The starting design is a 91-residue minibinder that rests mainly through its first two helices on the ribonuclease P protein component of a Chloroflexota bacterium. All structures and binding effects described here are computed, not measured.

Target: MASNAPKYFANRRERTPFRSTGRTPFRSTKLCSVKRTWRLKKQADVQRVWQEGRAFAHPLVILRVRANGLAQSRAAVVAGKKLGNAVARNRAKRRLREALRPHFPQLPPGQDLVLIARNNVNNVPFAELTAAVQQVLTRAQLLES

Starting design: DEDDEDYTLDDFFIDFMLYAVEYAEELYREGRITEEEEEEFMDEAMRILVRAAEANPDQTLDELFDEMERMARDLPEEMRDFLREVRRRYQ

Structure prediction before any mutation:
């Protein structure tokens, strides 16, 4: 069994900390830490999007979205370990946030969004990523089509 | 310590969602489900995971899969097959 995910998941029998690529996801996170009104930050709120949200998929990105009962919409961007190392994941998250940014003022109020990067997100021109985000937002009826 | 990063429940949620999307896309490509059913498949898969994870916060991954497969007993064959396929990736 190559993944060993059950043991690492439950027991952490064997771990490799963030090594070495110059240490530094937290520095990238610091630069990407936009503390503004539209960031979805609390784990419990993200978990509600997992539990109650609807999914809309594109080859580059997945959107899950849920009504939040608040006056404003918020978003989080995530990248799974399948995408690559911390540098690749942070790049993907930055690119998706930038792709989302032009659409965010046009979203209806009261939506929590989670955008999930897919494996090829870093391998395409930015314009293609922007189009992908627009398509999932349109399918979710968050933008006019 | 030989791993770069611990593999957490959050990591599993993301990877599981990605697997569910890939599986649903294959079902659609094979003509077994519609585009709307793709979205429903992904939503149902995540509901199963979240509910199973809430049932026992101290469970192992094997116990989590056991619970998910139990919850899927009365669901379409495609969901049961998906859960077994994902489970194989962690064995």
């Amino acid at each position: 069994m190559a993944s060993n995910a059950p043991k690492y998941f439950a027991n952490r029998r064997e771990r490799t900390p963030f090594r070495s690529t110059g240490r530094t996801p937290f520095r990238s996170t610091k630069l990407c830490s936009v503390k503004r009104t539209w960031r979805l930050k609390k784990q419990a709120d993200v978990q509600r999007v997992w539990q109650e949200g609807r999914a809309f998929a594109h080859p580059l990105v997945i959107l899950r979205v849920r009504a939040n009962g608040l006056a404003q919409s918020r978003a989080a961007v995530v990248a799974g370990k399948k995408l690559g190392n911390a540098v690749a994941r942070n790049r993907a998250k930055r690119r998706l946030r930038e792709a989302l940014r032009p659409h965010f003022p046009q979203l209806p109020p009261g939506q929590d969004l989670v955008l999930i990067a897919r494996n090829n997100v870093n391998n395409v021109p930015f314009a293609e990523l922007t189009a992908a985000v627009q398509q999932v937002l349109t399918r979710a009826q968050l933008l006019e089509s | 310590d030989e791993d770069d990063e611990d593999y957490t429940l959050d990591d599993f949620f993301i990877d599981f969602m990605l697997y569910a999307v890939e599986y649903a896309e294959e079902l659609y490509r094979e003509g077994r489900i519609t585009e709307e059913e793709e979205e429903e498949f992904m939503d149902e898969a995540m509901r199963i995971l979240v509910r199973a994870a809430e049932a026992n916060p101290d469970q192992t991954l094997d116990e989590l899969f056991d619970e998910m497969e139990r919850m899927a007993r009365d669901l379409p064959e495609e969901m049961r097959d998906f859960l077994r396929e994902v489970r194989r990736r962690y064995q």

Helix 1 lies across target W50, I62 and I116, pairing acidic side chains with target K81, K82 and R118. Helix 2 meets target W50, A55 and R64. Each candidate is compared with the parent sequence, the best design so far.

## Candidate 1

Binder F13 in helix 1 leans on target W50, and E54 in helix 2 grazes target Q51. Might F13Y+E54K be expected to bind more poorly?

Prediction: No, it should bind better, and it becomes the parent sequence. Y13 retains target W50 and hydrogen-bonds to Q47, while binder K54 hydrogen-bonds to target Q51. Either new bond could help.

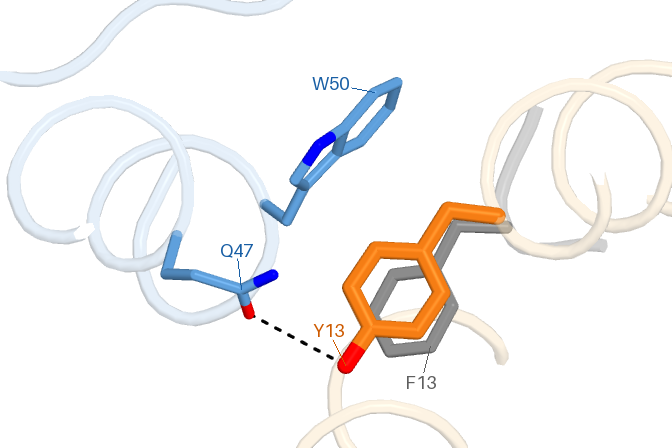
F13Y beside target Q47 and W50, with the old side chain gray, the new orange and target residues blue. In every panel, a dashed line is a polar contact in that particular model; the text follows the consensus of the predictions, so the two can differ.

## Candidate 2

In binder helix 2, M46 touches target W50 and R64, and V50 touches target W50 and Q51. In your view, would M46Y+V50L improve predicted binding?

Prediction: No, it makes binding far worse. No reliable pose emerges; perhaps the larger side chains crowd target W50.

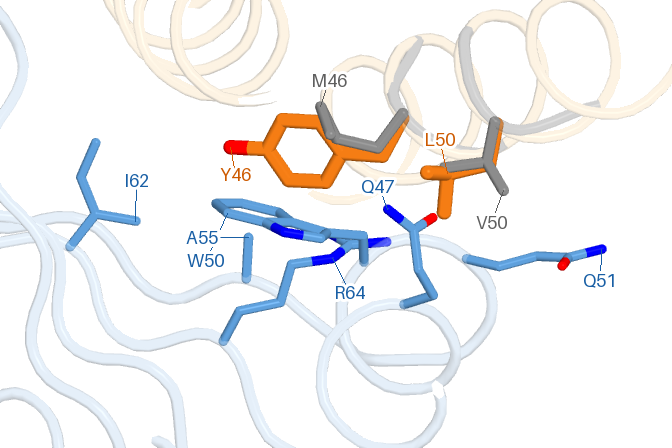
M46Y+V50L laid onto the earlier pose, near target W50, Q51 and R64.

## Candidate 3

In binder helix 1, D10 hydrogen-bonds to target Q43, and M17 lies against target W50 and R64. Does D10Q+M17Q reduce the modelled hold?

Prediction: No, the hold becomes firmer, and both mutations are kept. Q10 only brushes target V78, while binder Q17 stays against target W50 and hydrogen-bonds to R64. An amide may suit this partly polar patch, though neither mutation is tested alone.

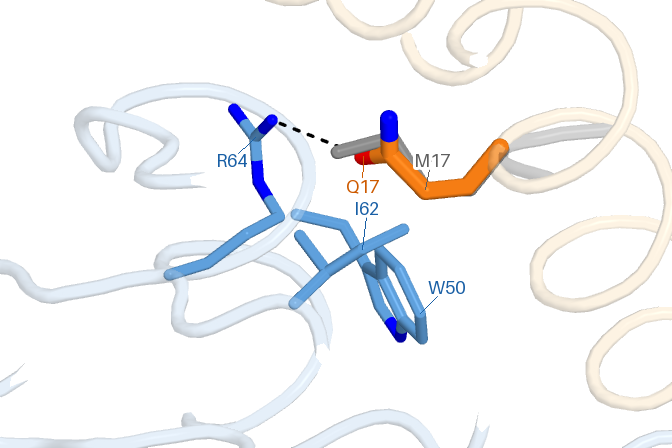
M17Q near target W50, I62 and R64, with the old binder laid onto the new pose.

## Candidate 4

Binder loop residue E2 has no lasting target contact. Weaker or stronger in the model: the binder with E2D?

Prediction: Neither, so the parent sequence stays. D2 just reaches target R89, probably too lightly to matter.

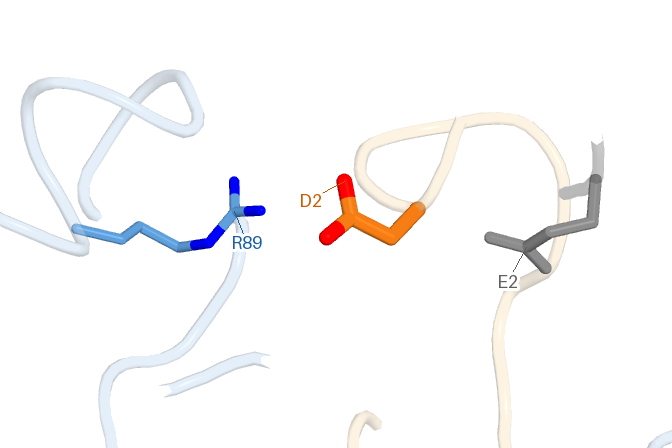
E2D near target R89, with the old binder laid onto the new pose.

## Candidate 5

Binder K54 touches target Q47 and hydrogen-bonds to Q51. Is the reversion K54E predicted to bind worse than the parent sequence?

Prediction: No, it is about equivalent, and K54 stays. E54 only skims both glutamines, so the lysine's contacts seem dispensable. This points to F13Y as the likelier source of the first gain.

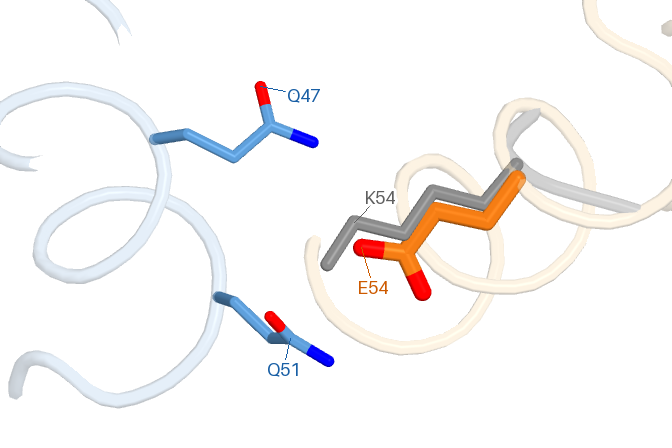
K54E beside target Q47 and Q51.

## Candidate 6

Binder D58 sits in a loop without a steady target partner. Might D58E be expected to bind more poorly?

Prediction: No, binding should be similar, and D58 stays. E58 keeps the charge and likewise finds no partner.

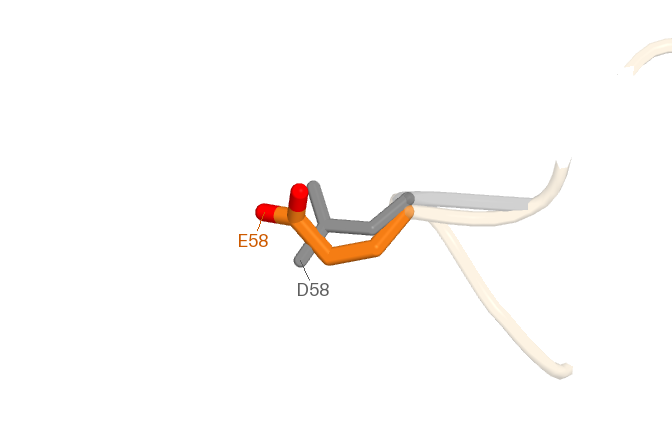
D58E with the old binder laid onto the new pose and no target residue nearby.

## Candidate 7

Binder L18 in helix 1 rests on target I116 and R118, and V50 on target Q47, W50 and Q51. Would you expect L18E+V50S to stick better?

Prediction: No, binding worsens. E18 forms a salt bridge with target R118 but leaves I116, and binder S50 retains only target Q51. Lost nonpolar packing probably outweighs the added charge pairing.

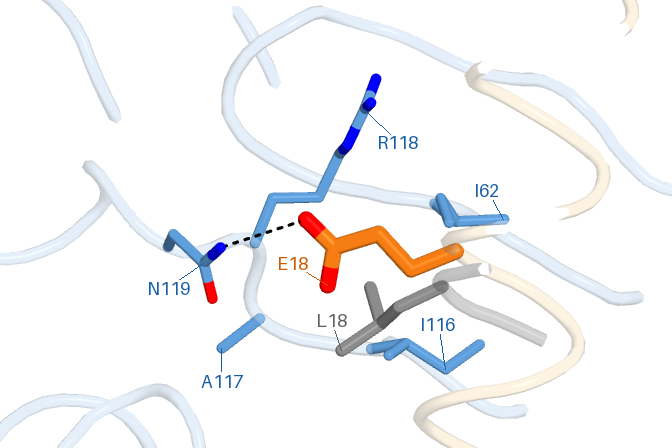
L18E near target I62, I116 and R118.

## Candidate 8

Binder E22 in helix 1 forms a salt bridge with target K82, while L64 in helix 3 has no stable target contact. Does E22S+L64F loosen the predicted hold?

Prediction: No, the hold is much the same, and neither mutation is kept. S22 hydrogen-bonds to target R118, F64 remains uninvolved, and binder D43 gains a salt bridge with target R54. These gains may offset the lost bridge.

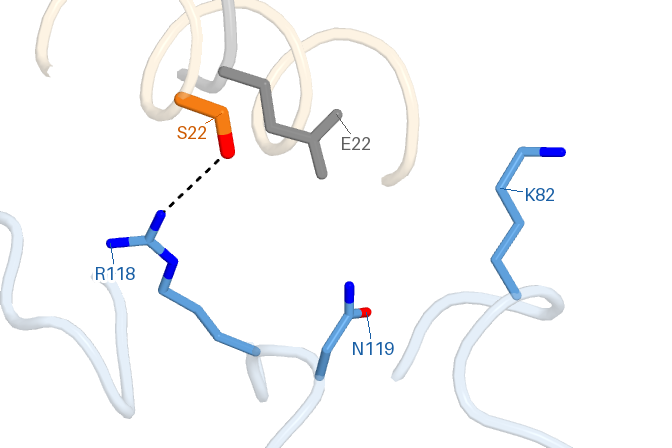
E22S near target K82, R118 and N119.

## Candidate 9

Binder Y13 hydrogen-bonds to target Q47 and sits against W50. Weaker or stronger in the model: the binder with Y13L?

Prediction: Weaker. L13 loses the hydrogen bond and scarcely reaches target W50, suggesting that this site rewards tyrosine's combination of ring and hydroxyl.

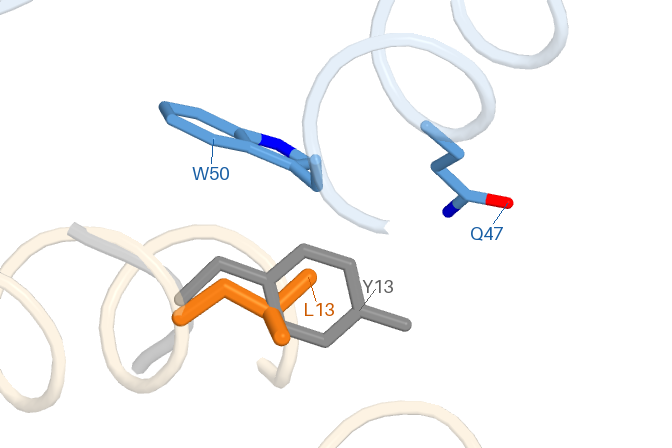
Y13L beside target Q47 and W50.

## Candidate 10

Binder Y19 in helix 1 leans on target K82. Is Y19R predicted to bind worse than the parent sequence?

Prediction: No, it is comparable, and Y19 stays. R19 puts a positive charge near target K82; the contacts do not explain why this is tolerated.

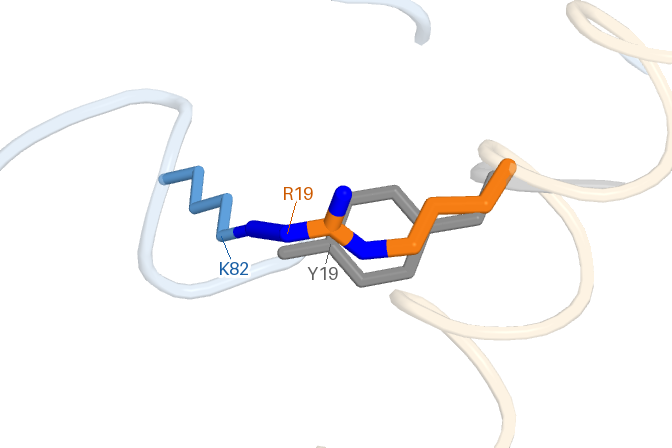
Y19R beside target K82.

## Candidate 11

Binder E39 in helix 2 forms a salt bridge with target R139. Might E39Q be expected to bind more poorly?

Prediction: No, it should bind better, and it becomes the parent sequence. Q39 trades the bridge for a hydrogen bond to the backbone of target A55. Unlike charged glutamate, glutamine can donate hydrogen bonds, which may suit this strand.

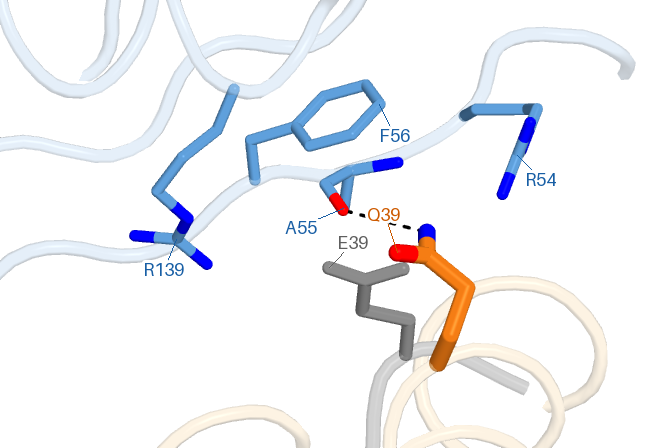
E39Q near target R54, A55, F56 and R139.

## Candidate 12

Binder L18 covers target I116 and R118, and Q39 bonds to the target's A55 backbone. Do you think L18Y+Q39L improves computed binding?

Prediction: No, it makes binding worse. Y18 packs broadly and hydrogen-bonds to the backbone of target G80 and A117, but binder L39 loses the A55 bond. As the pose moves, binder I14 leaves target W50 and A79, and binder Q17 loses its bond to target R64. These losses may outweigh the tyrosine's contacts.

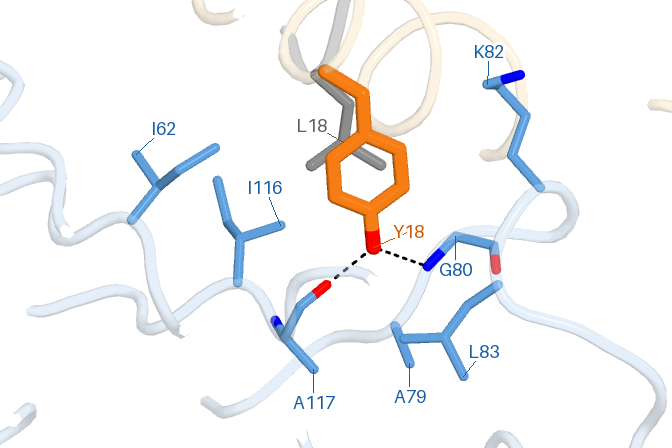
L18Y near target G80, I116 and A117, with the old binder laid onto the new pose.

## Candidate 13

Binder D15 in helix 1 touches target K82, and Q39 bonds to target A55. Does D15G+Q39W reduce the modelled hold?

Prediction: Yes, greatly. G15 loses target contact, W39 merely grazes target R139, and binder M42 leaves target A55. Glycine may destabilize the helix, or tryptophan may fit poorly against the strand.

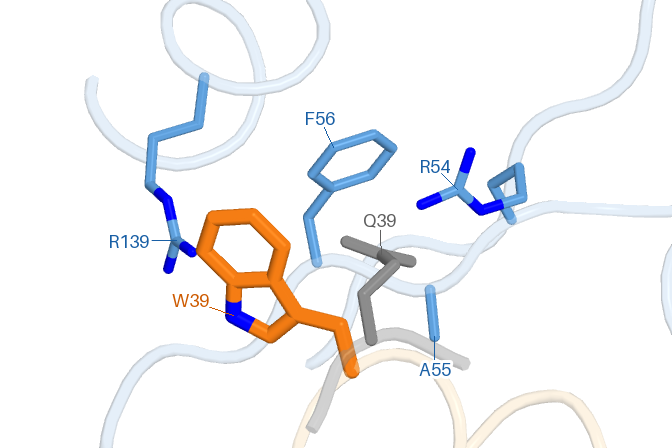
Q39W near target R54, A55, F56 and R139.

## Candidate 14

Binder L18 still rests on target I116 and R118, with Q39 bonded to target A55. Weaker or stronger in the model: L18D+Q39M?

Prediction: Weaker. D18 forms a salt bridge with target R118 but gives up I116, and binder M39 exchanges its backbone bond for contact with target F56. Either trade could be responsible.

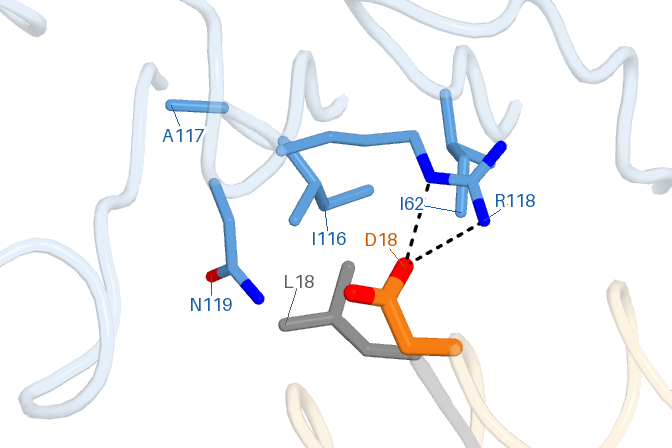
L18D near target I62, I116 and R118.

## Candidate 15

In binder helix 1, L9 now lacks a steady target contact, while I14 nestles against target W50, V78, A79 and G80. Is L9W+I14M predicted to bind worse than the parent sequence?

Prediction: Yes, far worse. W9 finds no partner, and M14 reaches target I116 instead of A79. Binder L18 loses target I116, and binder Y13 loses its bond to target Q47. The longer methionine may displace its neighbors, though W9 could also contribute.

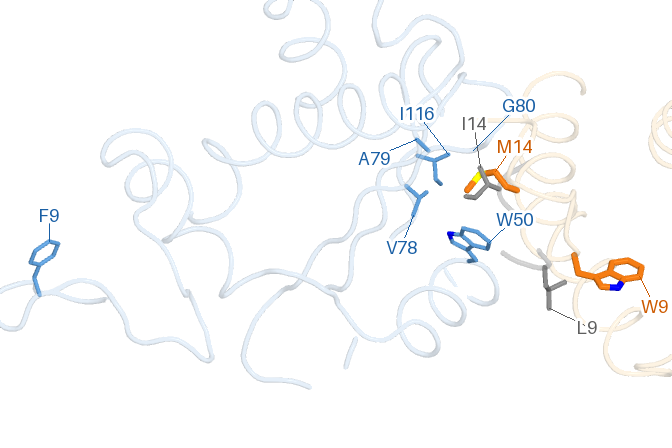
L9W+I14M with target F9, W50, V78, A79, G80 and I116.

## Candidate 16

Binder E22 now only brushes target R118 and N119, and binder D58 has no lasting contact. Might E22R+D58I be expected to bind more poorly?

Prediction: No, binding should be similar, and the parent sequence stays. R22 approaches the like-charged target R118, I58 grazes target F9, and binder D6 and Y7 gain contacts with target A10. Small gains and losses may cancel.

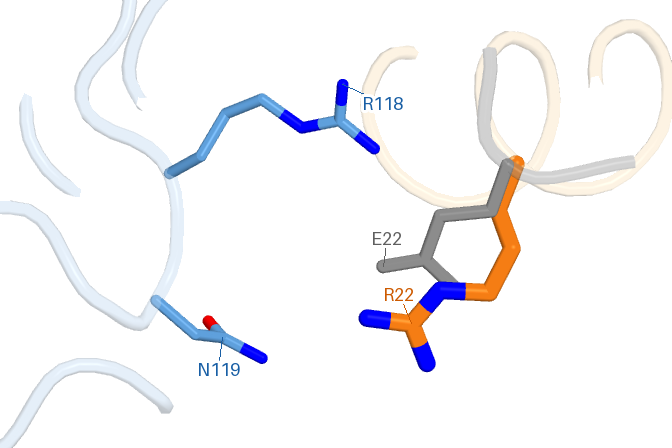
E22R near target R118 and N119.

## What this target wants

The best design carries D10Q+F13Y+M17Q+E39Q+E54K and is predicted to bind far better than the start, with a confidently modelled interface.

Final design: DEDDEDYTLQDFYIDFQLYAVEYAEELYREGRITEEEEQEFMDEAMRILVRAAKANPDQTLDELFDEMERMARDLPEEMRDFLREVRRRYQ

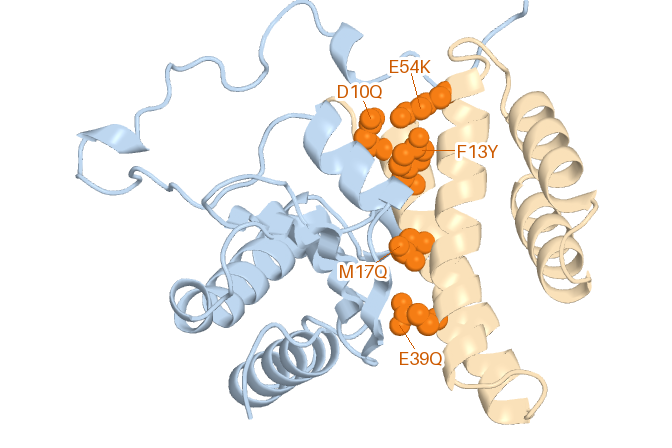
The final complex, with the target pale blue, the binder pale orange and mutated side chains as orange spheres.

The predictions favor moderately sized nonpolar side chains at the center: binder I14, M46 and V50 around target W50, and binder L18 on target I116. Candidates replacing these all fare worse, though each carries two mutations, so individual blame is uncertain.

Around that center, they favor neutral hydrogen-bonding groups: binder Y13 for target Q47, Q39 for the target's A55 backbone and, less certainly, Q17 for target R64. The acidic binder residues D11, E25 and D43 pair with target K81, R118 and R64, respectively, but are never varied. Binder positions 2, 19, 22, 54, 58 and 64 tolerate the changes tried.

The predictions argue against adding bulk near target W50, trading binder L18 for an acid, removing the ring at binder position 13, or placing a nonpolar side chain at binder position 39.